The target is a glycosyltransferase from Vibrio.

Target sequence: NNFVSIPNSQLNYQEIAFVGRLSQEKGADQFIEVARLCPTLQFSVYGDGPEKESLNQTAPSNVTFFGHQTDMEGVWENISVLIISSRYEGLPMAALEAMSRGIAVMSLRVGRLPDIIQTGKNGFIVEDIPSLAKCLHDWMSIGETQQSLIRQNARQTIIDDFSAQSVIPVLLQKYQIETDH

Starting binder sequence: SSEEFKKEFENMGLREFLQHAGAAYLALNRPEYREEMEKHPKAAEYVKAFAELFPDIIEDLKKVLKRLEREKSQ

Here is the predicted structure of the unmutated complex.
């Protein structure tokens, strides 16, 4: 069995993760329910919060709790899929961080995430927990070429929206042109 | 006033709000972009209002934007 050489980043892209506060608002319990629906997959929880102990005591064996991490750069390098199972989202910084790194984001329809995620193109927005589980299984089946395209599109979305070449002219046009009538 | 800007920002879509946050970060932290924005008084006033109202947002977004800039320069 000869091993084909693979870049370290590809070898580290294995985790399906929750990143955030372990609270009712962020839906850590809903992430655990996705894990229950996908017993052949492994799930990682990064963060801390009021639900930590209860979730840890009841979580299935395919969930590992890593707690709060001081080296998030290393953590992001291991994540293949970020699940956003929140009941409420203000500014979705975890989603932006993940997309900018080419991490696939699969999210419940929450907050304004649909403003930047187009399902099947640069990430996935779904309506409920069973749909998150189905989305994850579908993702595992579509093959590396399609996965790579969606990952590249996710990263390109962030680059296109937030490069200096994109953001400075948008601001200037908005606040200079609004008086031209 | 800052209160009028706050309502405008809160009613934005996510993409537009984040673009404004990115522009504010660049204008405040990169001399070449600060000089360009200062040539446009209304835009400069808007950037200062954004930074005054949402300093935590700019700090959170800073990590993403700095990484994108490093990778672009590679």
């Amino acid at each position: 069995n000869n091993f084909v050489s693979i870049p370290n980043s590809q070898l580290n892209y294995q985790e399906i993760a929750f990143v955030g506060r372990l609270s009712q608002e962020k839906g850590a319990d809903q992430f655990i329910e996705v894990a229950r629906l996908c017993p052949t997959l492994q799930f990682s929880v990064y963060g801390d919060g009021p639900e930590k102990e209860s979730l840890n005591q009841t979580a299935p064996s395919n969930v590992t709790f890593f707690g709060h991490q001081t080296d998030m750069e290393g953590v992001w390098e291991n994540i293949s899929v970020l699940i956003i199972s929140s009941r409420y989202e203000g500014l979705p910084m975890a989603a932006l961080e993940a997309m900018s790194r080419g991490i696939a984001v699969m999210s419940l329809r929450v907050g304004r995430l649909p403003d930047i995620i187009q399902t099947g193109k640069n990430g996935f927005i779904v309506e409920d927990i069973p749909s998150l589980a189905k989305c994850l299984h579908d993702w595992m089946s579509i093959g590396e070429t399609q996965q790579s395209l969606i990952r590249q599109n996710a990263r390109q979305t962030i680059i296109d929206d937030f490069s200096a070449q994109s953001v400075i002219p948008v601001l200037l046009q908005k606040y200079q042109i609004e008086t031209d009538h | 006033s800052s209160e009028e800007f706050k309502k405008e920002f809160e009613n934005m879509g996510l993409r537009e709000f984040l673009q404004h946050a990115g522009a504010a970060y660049l204008a405040l932290n990169r001399p070449e972009y600060r000089e360009e924005m200062e040539k446009h008084p209304k835009a400069a006033e808007y950037v200062k209002a954004f930074a005054e109202l949402f300093p935590d947002i700019i700090e959170d977004l800073k990590k993403v934007l700095k990484r994108l800039e490093r990778e672009k320069s590679q």

All structures and all effects on binding described here are computational estimates, not measurements.

Trial 1. Is the predicted effect of E16M/M37Q on affinity enhancing, neutral or detrimental?

Result: Detrimental, so the starting binder remains the reference, the best design so far. In it, binder Glu16 forms a salt bridge with target Lys174, and binder Met37 rests against target Leu171 and Leu172. The variant has no reliable modelled pose. Losing the charge pair or putting a polar amide beside the leucines could each be responsible.

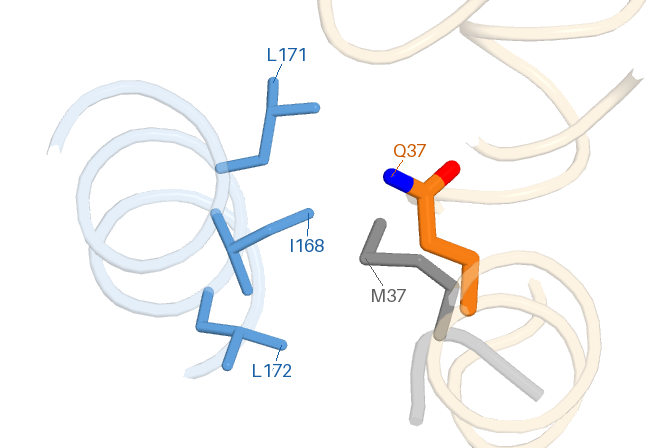
M37Q near target Ile168, Leu171 and Leu172, with the old side chain gray, the new one orange and target residues blue. These views use one predicted model apiece and draw its polar contacts as dashes; the text counts only contacts that most of the models share.

Trial 2. Following R15D/L61M, how does predicted binding compare with the reference?

Result: It is predicted to bind worse. Binder Arg15 pairs with target Asp161 and hydrogen-bonds to the backbone of target Asp115, while binder Leu61 touches target Met93. The variant's placement is uncertain. An aspartate between those acidic residues would probably be repelled, though L61M may also contribute.

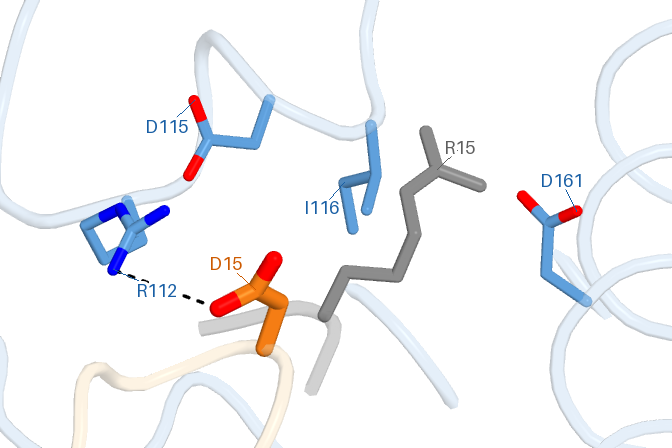
R15D beside target Arg112, Asp115, Ile116 and Asp161.

Trial 3. Where does L18R/M37R stand relative to the reference in predicted binding?

Result: Behind the reference. Binder Leu18 sits among target Leu91, Leu96 and Phe162, and binder Met37 also meets leucines. No convincing complex emerges for the variant, plausibly because both replacements bring charge onto hydrophobic surfaces.

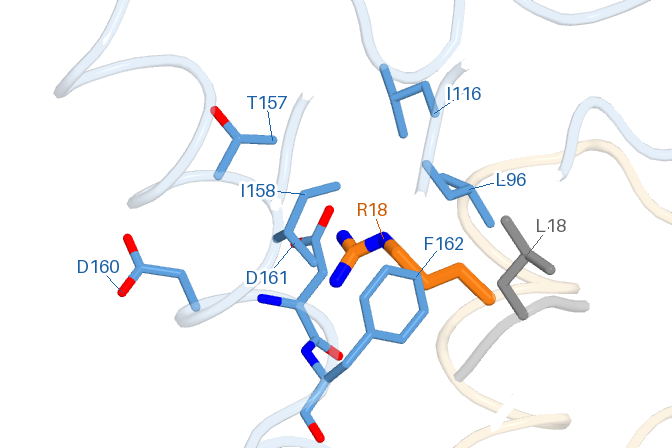
L18R, with the variant overlaid on the reference pose, near target Leu96, Ile116, Asp161 and Phe162.

Trial 4. How would you classify the computed effect of V64N on affinity: enhancing, neutral or detrimental?

Result: Detrimental. Val64, in binder helix 5, lies against target Glu97. Asparagine is similar in size but polar, so it may give up useful nonpolar packing, although the variant's pose is too uncertain to confirm this.

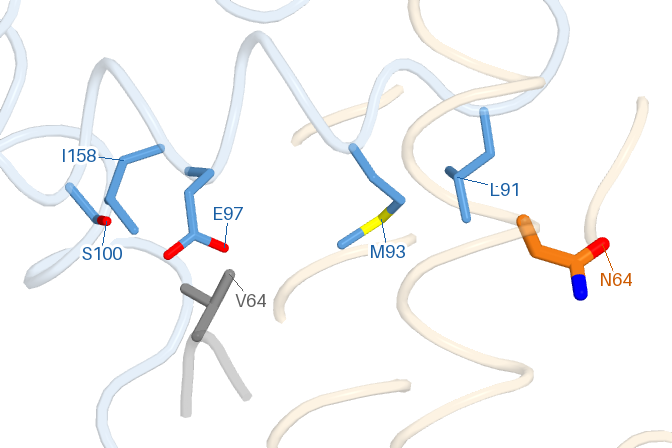
V64N, with the variant overlaid on the reference pose, near target Met93, Glu97 and Ser100.

Trial 5. With G13V, is the binder expected to bind better than, worse than or comparably to the reference?

Result: It is expected to bind worse. Gly13, in a binder loop, only grazes target Arg112 and Asp115, and the variant cannot be placed reliably. Such light contacts explain little. The loop may need glycine's backbone freedom or lack room for a branched side chain.

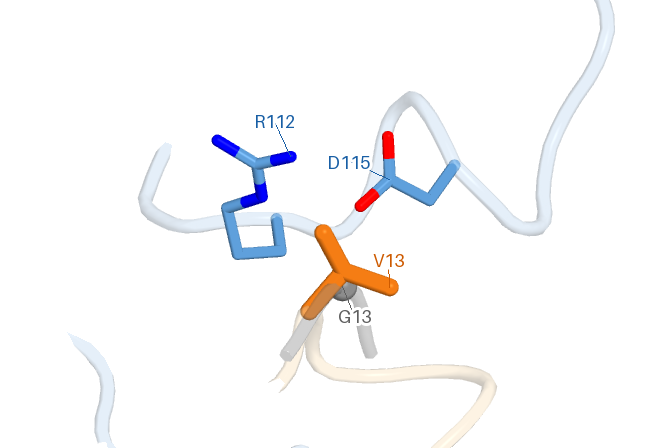
G13V beside target Arg112 and Asp115.

Trial 6. Does F17Y put predicted binding ahead of, behind or level with the reference?

Result: Behind the reference. Phe17, in binder helix 2, leans on target Leu91, whereas the tyrosine variant has no well-defined binding position. The added hydroxyl may be costly to bury against a leucine, whose side chain offers no hydrogen bond.

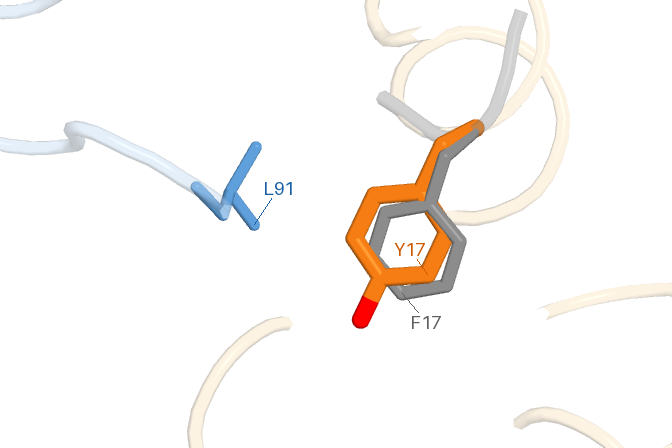
F17Y next to target Leu91.

Trial 7. Is L18F enhancing, neutral or detrimental for modelled affinity?

Result: Neutral, and it is not carried forward. Binder Phe18 keeps the leucine's contacts with target Leu91, Leu96 and Phe162 and also reaches Pro92, Met93 and Ile116. This hydrophobic patch seems to accept a larger side chain without rewarding it.

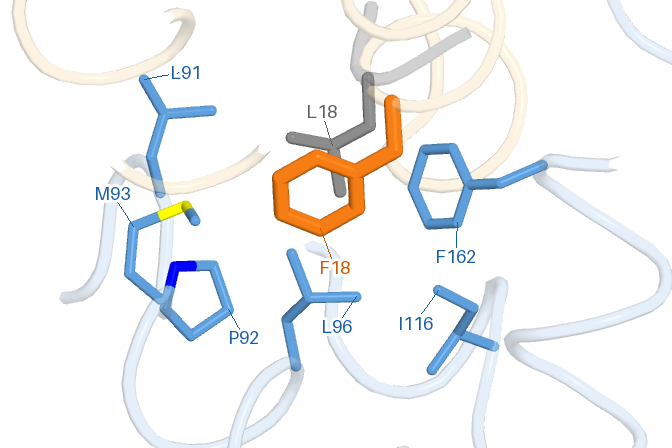
L18F among target Leu91, Pro92, Met93, Leu96, Ile116 and Phe162.

Trial 8. After L18V/Q19F, how does computed binding compare with the reference?

Result: It is computed to bind worse. Binder Gln19 hydrogen-bonds to the backbone of target Asp161 and touches target Val167. A phenylalanine side chain cannot make that bond, and valine at binder position 18 may be too short for its hydrophobic patch. With no dependable pose for the variant, either explanation remains possible.

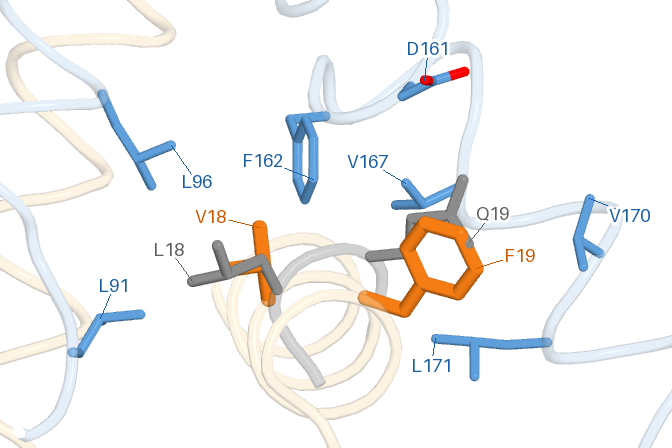
L18V and Q19F near target Leu91, Leu96, Asp161, Phe162 and Val167.

Trial 9. Where do the binding predictions place E8F/H20L relative to the reference?

Result: Level with the reference, which stays unchanged. Binder Glu8 lies near the like-charged target Glu178, whereas Phe8 meets target Tyr175. Binder Leu20 keeps the histidine's contact with target Leu171 but not with Lys174. Elsewhere, binder Gln19 loses its hydrogen bond, and binder Ala23 and Tyr46 lose contact with target Leu171. Gains and losses may cancel.

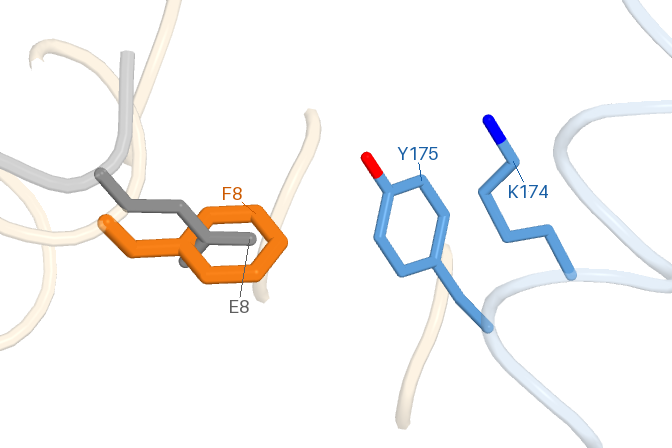
E8F beside target Lys174 and Tyr175.

Trial 10. Is the predicted effect of G22A on affinity enhancing, neutral or detrimental?

Result: Strongly enhancing, and this variant becomes the reference. Gly22, in binder helix 2, hardly reaches target Val167, while alanine sits against it. The methyl group probably fills a small gap and may steady the helix. Binder Ala43 also gains contact with target Tyr175, and binder Val64 with target Leu96. Binder Arg67 trades its salt bridge to target Glu97 and hydrogen bond to Ser100 for a salt bridge to Glu73.

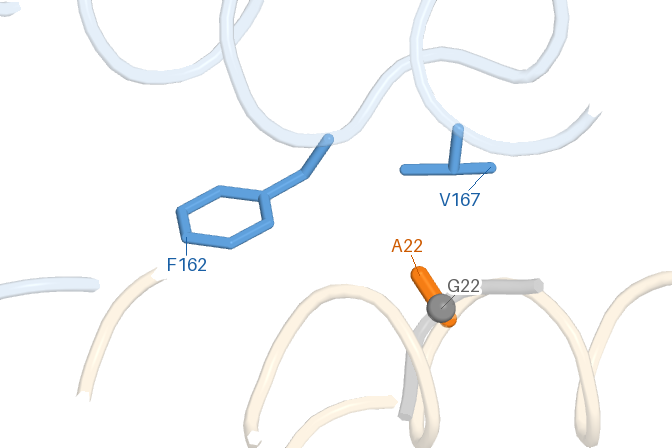
G22A beside target Phe162 and Val167.

Trial 11. Following L14E/Q19F, how does predicted binding compare with the new reference?

Result: It is predicted to bind far worse. Binder Leu14 nestles against target Pro92, Arg112 and Ile116, and binder Gln19 bonds to the backbone of target Asp161. The variant yields no trustworthy pose. Glutamate may suit the partly nonpolar site poorly despite the nearby arginine. Q19F again accompanies a decline, but its own share is not isolated.

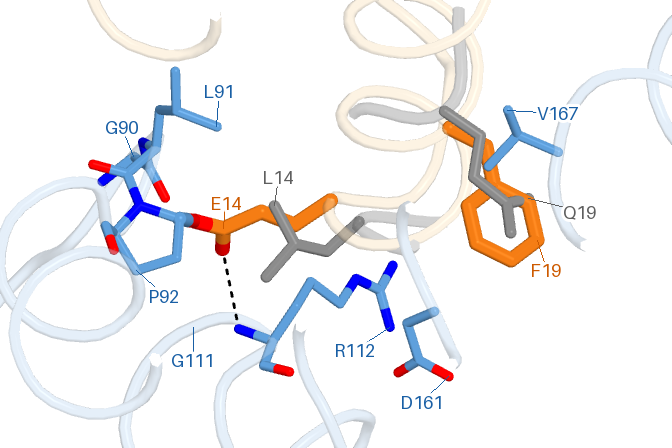
L14E and Q19F near target Pro92, Arg112, Asp161 and Val167.

Trial 12. Where does H40F stand against the reference in modelled binding?

Result: Behind the reference. His40, in a binder loop, touches target Leu172, and phenylalanine keeps that contact while adding target Gln176. However, binder Met37, Arg67 and Leu68 lose their respective interactions with target Ile168, Glu73 and Phe162. The local gain may come at the expense of the wider fit.

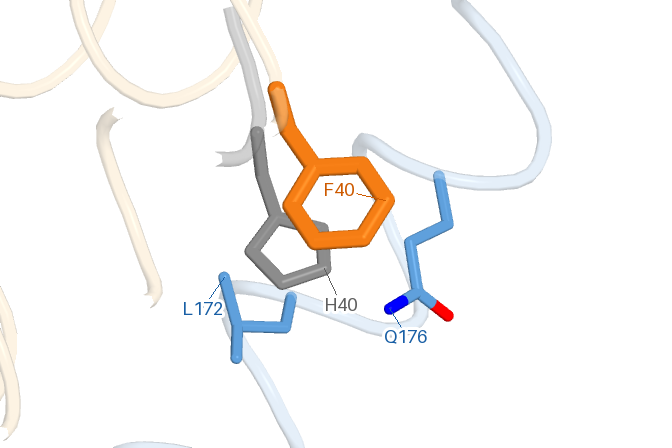
H40F beside target Leu172 and Gln176.

Trial 13. Would you class R15A/L26R as enhancing, neutral or detrimental for computed affinity?

Result: Strongly detrimental. Alanine cannot supply binder Arg15's salt bridge to target Asp161 or its hydrogen bond to target Asp115. L26R puts a charge where binder Leu26 meets the nonpolar target Ala164 and Ile168. Either could hurt, and the variant's position on the target is unresolved.

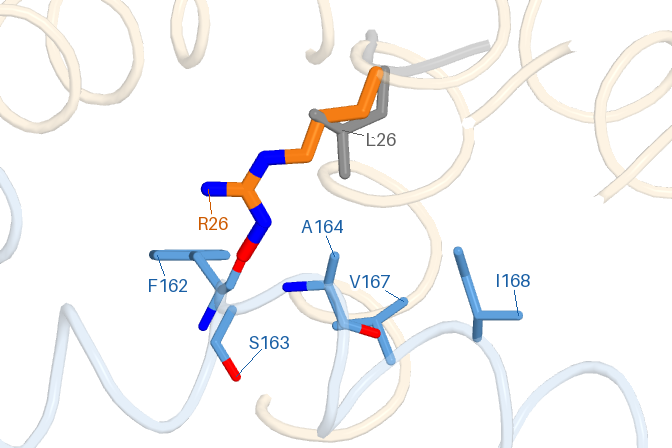
L26R near target Phe162, Ser163, Ala164, Val167 and Ile168.

Trial 14. With M37I/K63E, how is binding expected to compare with the reference?

Result: It is expected to bind better, and both replacements join G22A in the reference. In binder helix 3, Met37 touches target Ile168 and Leu172, while Ile37 retains only Ile168. Binder Lys63 brushes target Glu97, and Glu63 has no persistent target contact. These contacts do not explain the gain, and neither replacement can be credited alone.

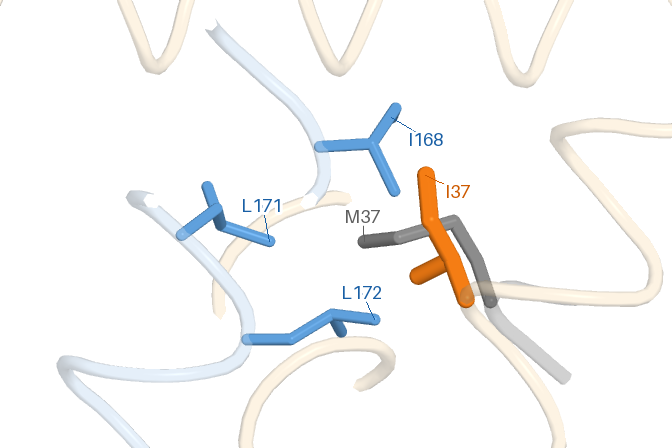
M37I beside target Ile168, Leu171 and Leu172.

Trial 15. Where does L26Y/K72Y stand relative to the reference in predicted binding?

Result: Ahead of the reference, and both replacements are kept. Where binder Leu26 touches target Ala164 and Ile168, Tyr26 lies along target Ser163 and Ala164 and hydrogen-bonds to the backbone of Phe162 and Ala164. Binder Lys72 scarcely meets target Gln165, whereas Tyr72 rests on target Ile159. Binder Leu68 gains target Ser163, while binder Leu14 and Leu18 lose target Asp115 and Leu91, respectively. Either tyrosine, or both, may supply the benefit.

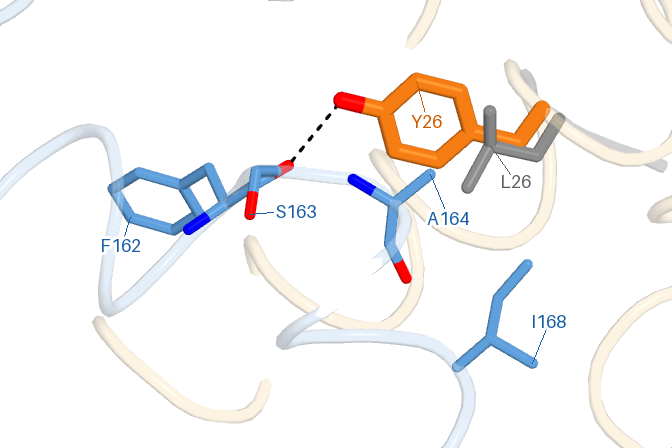
L26Y beside target Phe162, Ser163, Ala164 and Ile168.

The best design overall carries G22A/L26Y/M37I/K63E/K72Y and has a confidently modelled interface. It is predicted to bind far better than the starting binder.

Final sequence: SSEEFKKEFENMGLREFLQHAAAAYYALNRPEYREEIEKHPKAAEYVKAFAELFPDIIEDLKEVLKRLEREYSQ

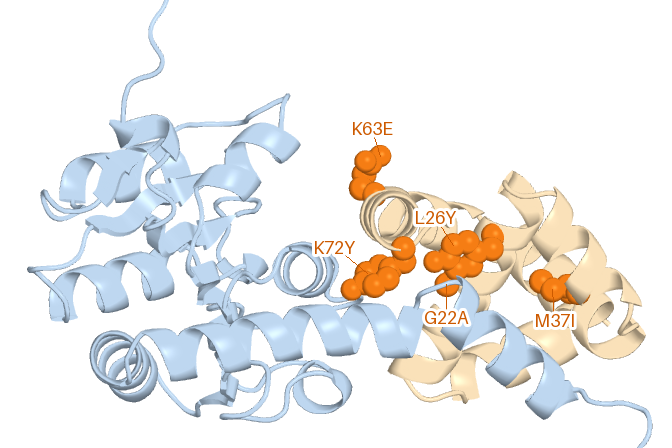
The final complex, with the target pale blue, the binder pale orange and side chains that differ from the start as orange spheres.

Against this target, the predictions favor a binder whose helix 2 combines hydrophobic packing with specific polar bonds. Binder Leu14, Phe17 and either leucine or phenylalanine at position 18 cover the patch around target Leu91, Pro92, Ile116 and Phe162. Binder Arg15 and Gln19 bond to target Asp161. Alanine at binder position 22, against target Val167, gives the clearest single gain.

Around this core, the predictions favor nonpolar side chains at binder positions 37 and 64. They also favor tyrosines at binder positions 26 and 72, facing target backbone and target Ile159, although these are tested only together, as are Ile37 and Glu63.

They argue against valine at binder position 13, tyrosine at 17, phenylalanine at 40 and asparagine at 64. Paired replacements further suggest keeping charge out of binder positions 14, 18, 26 and 37, and preserving the polar bonds of binder Arg15, Glu16 and Gln19.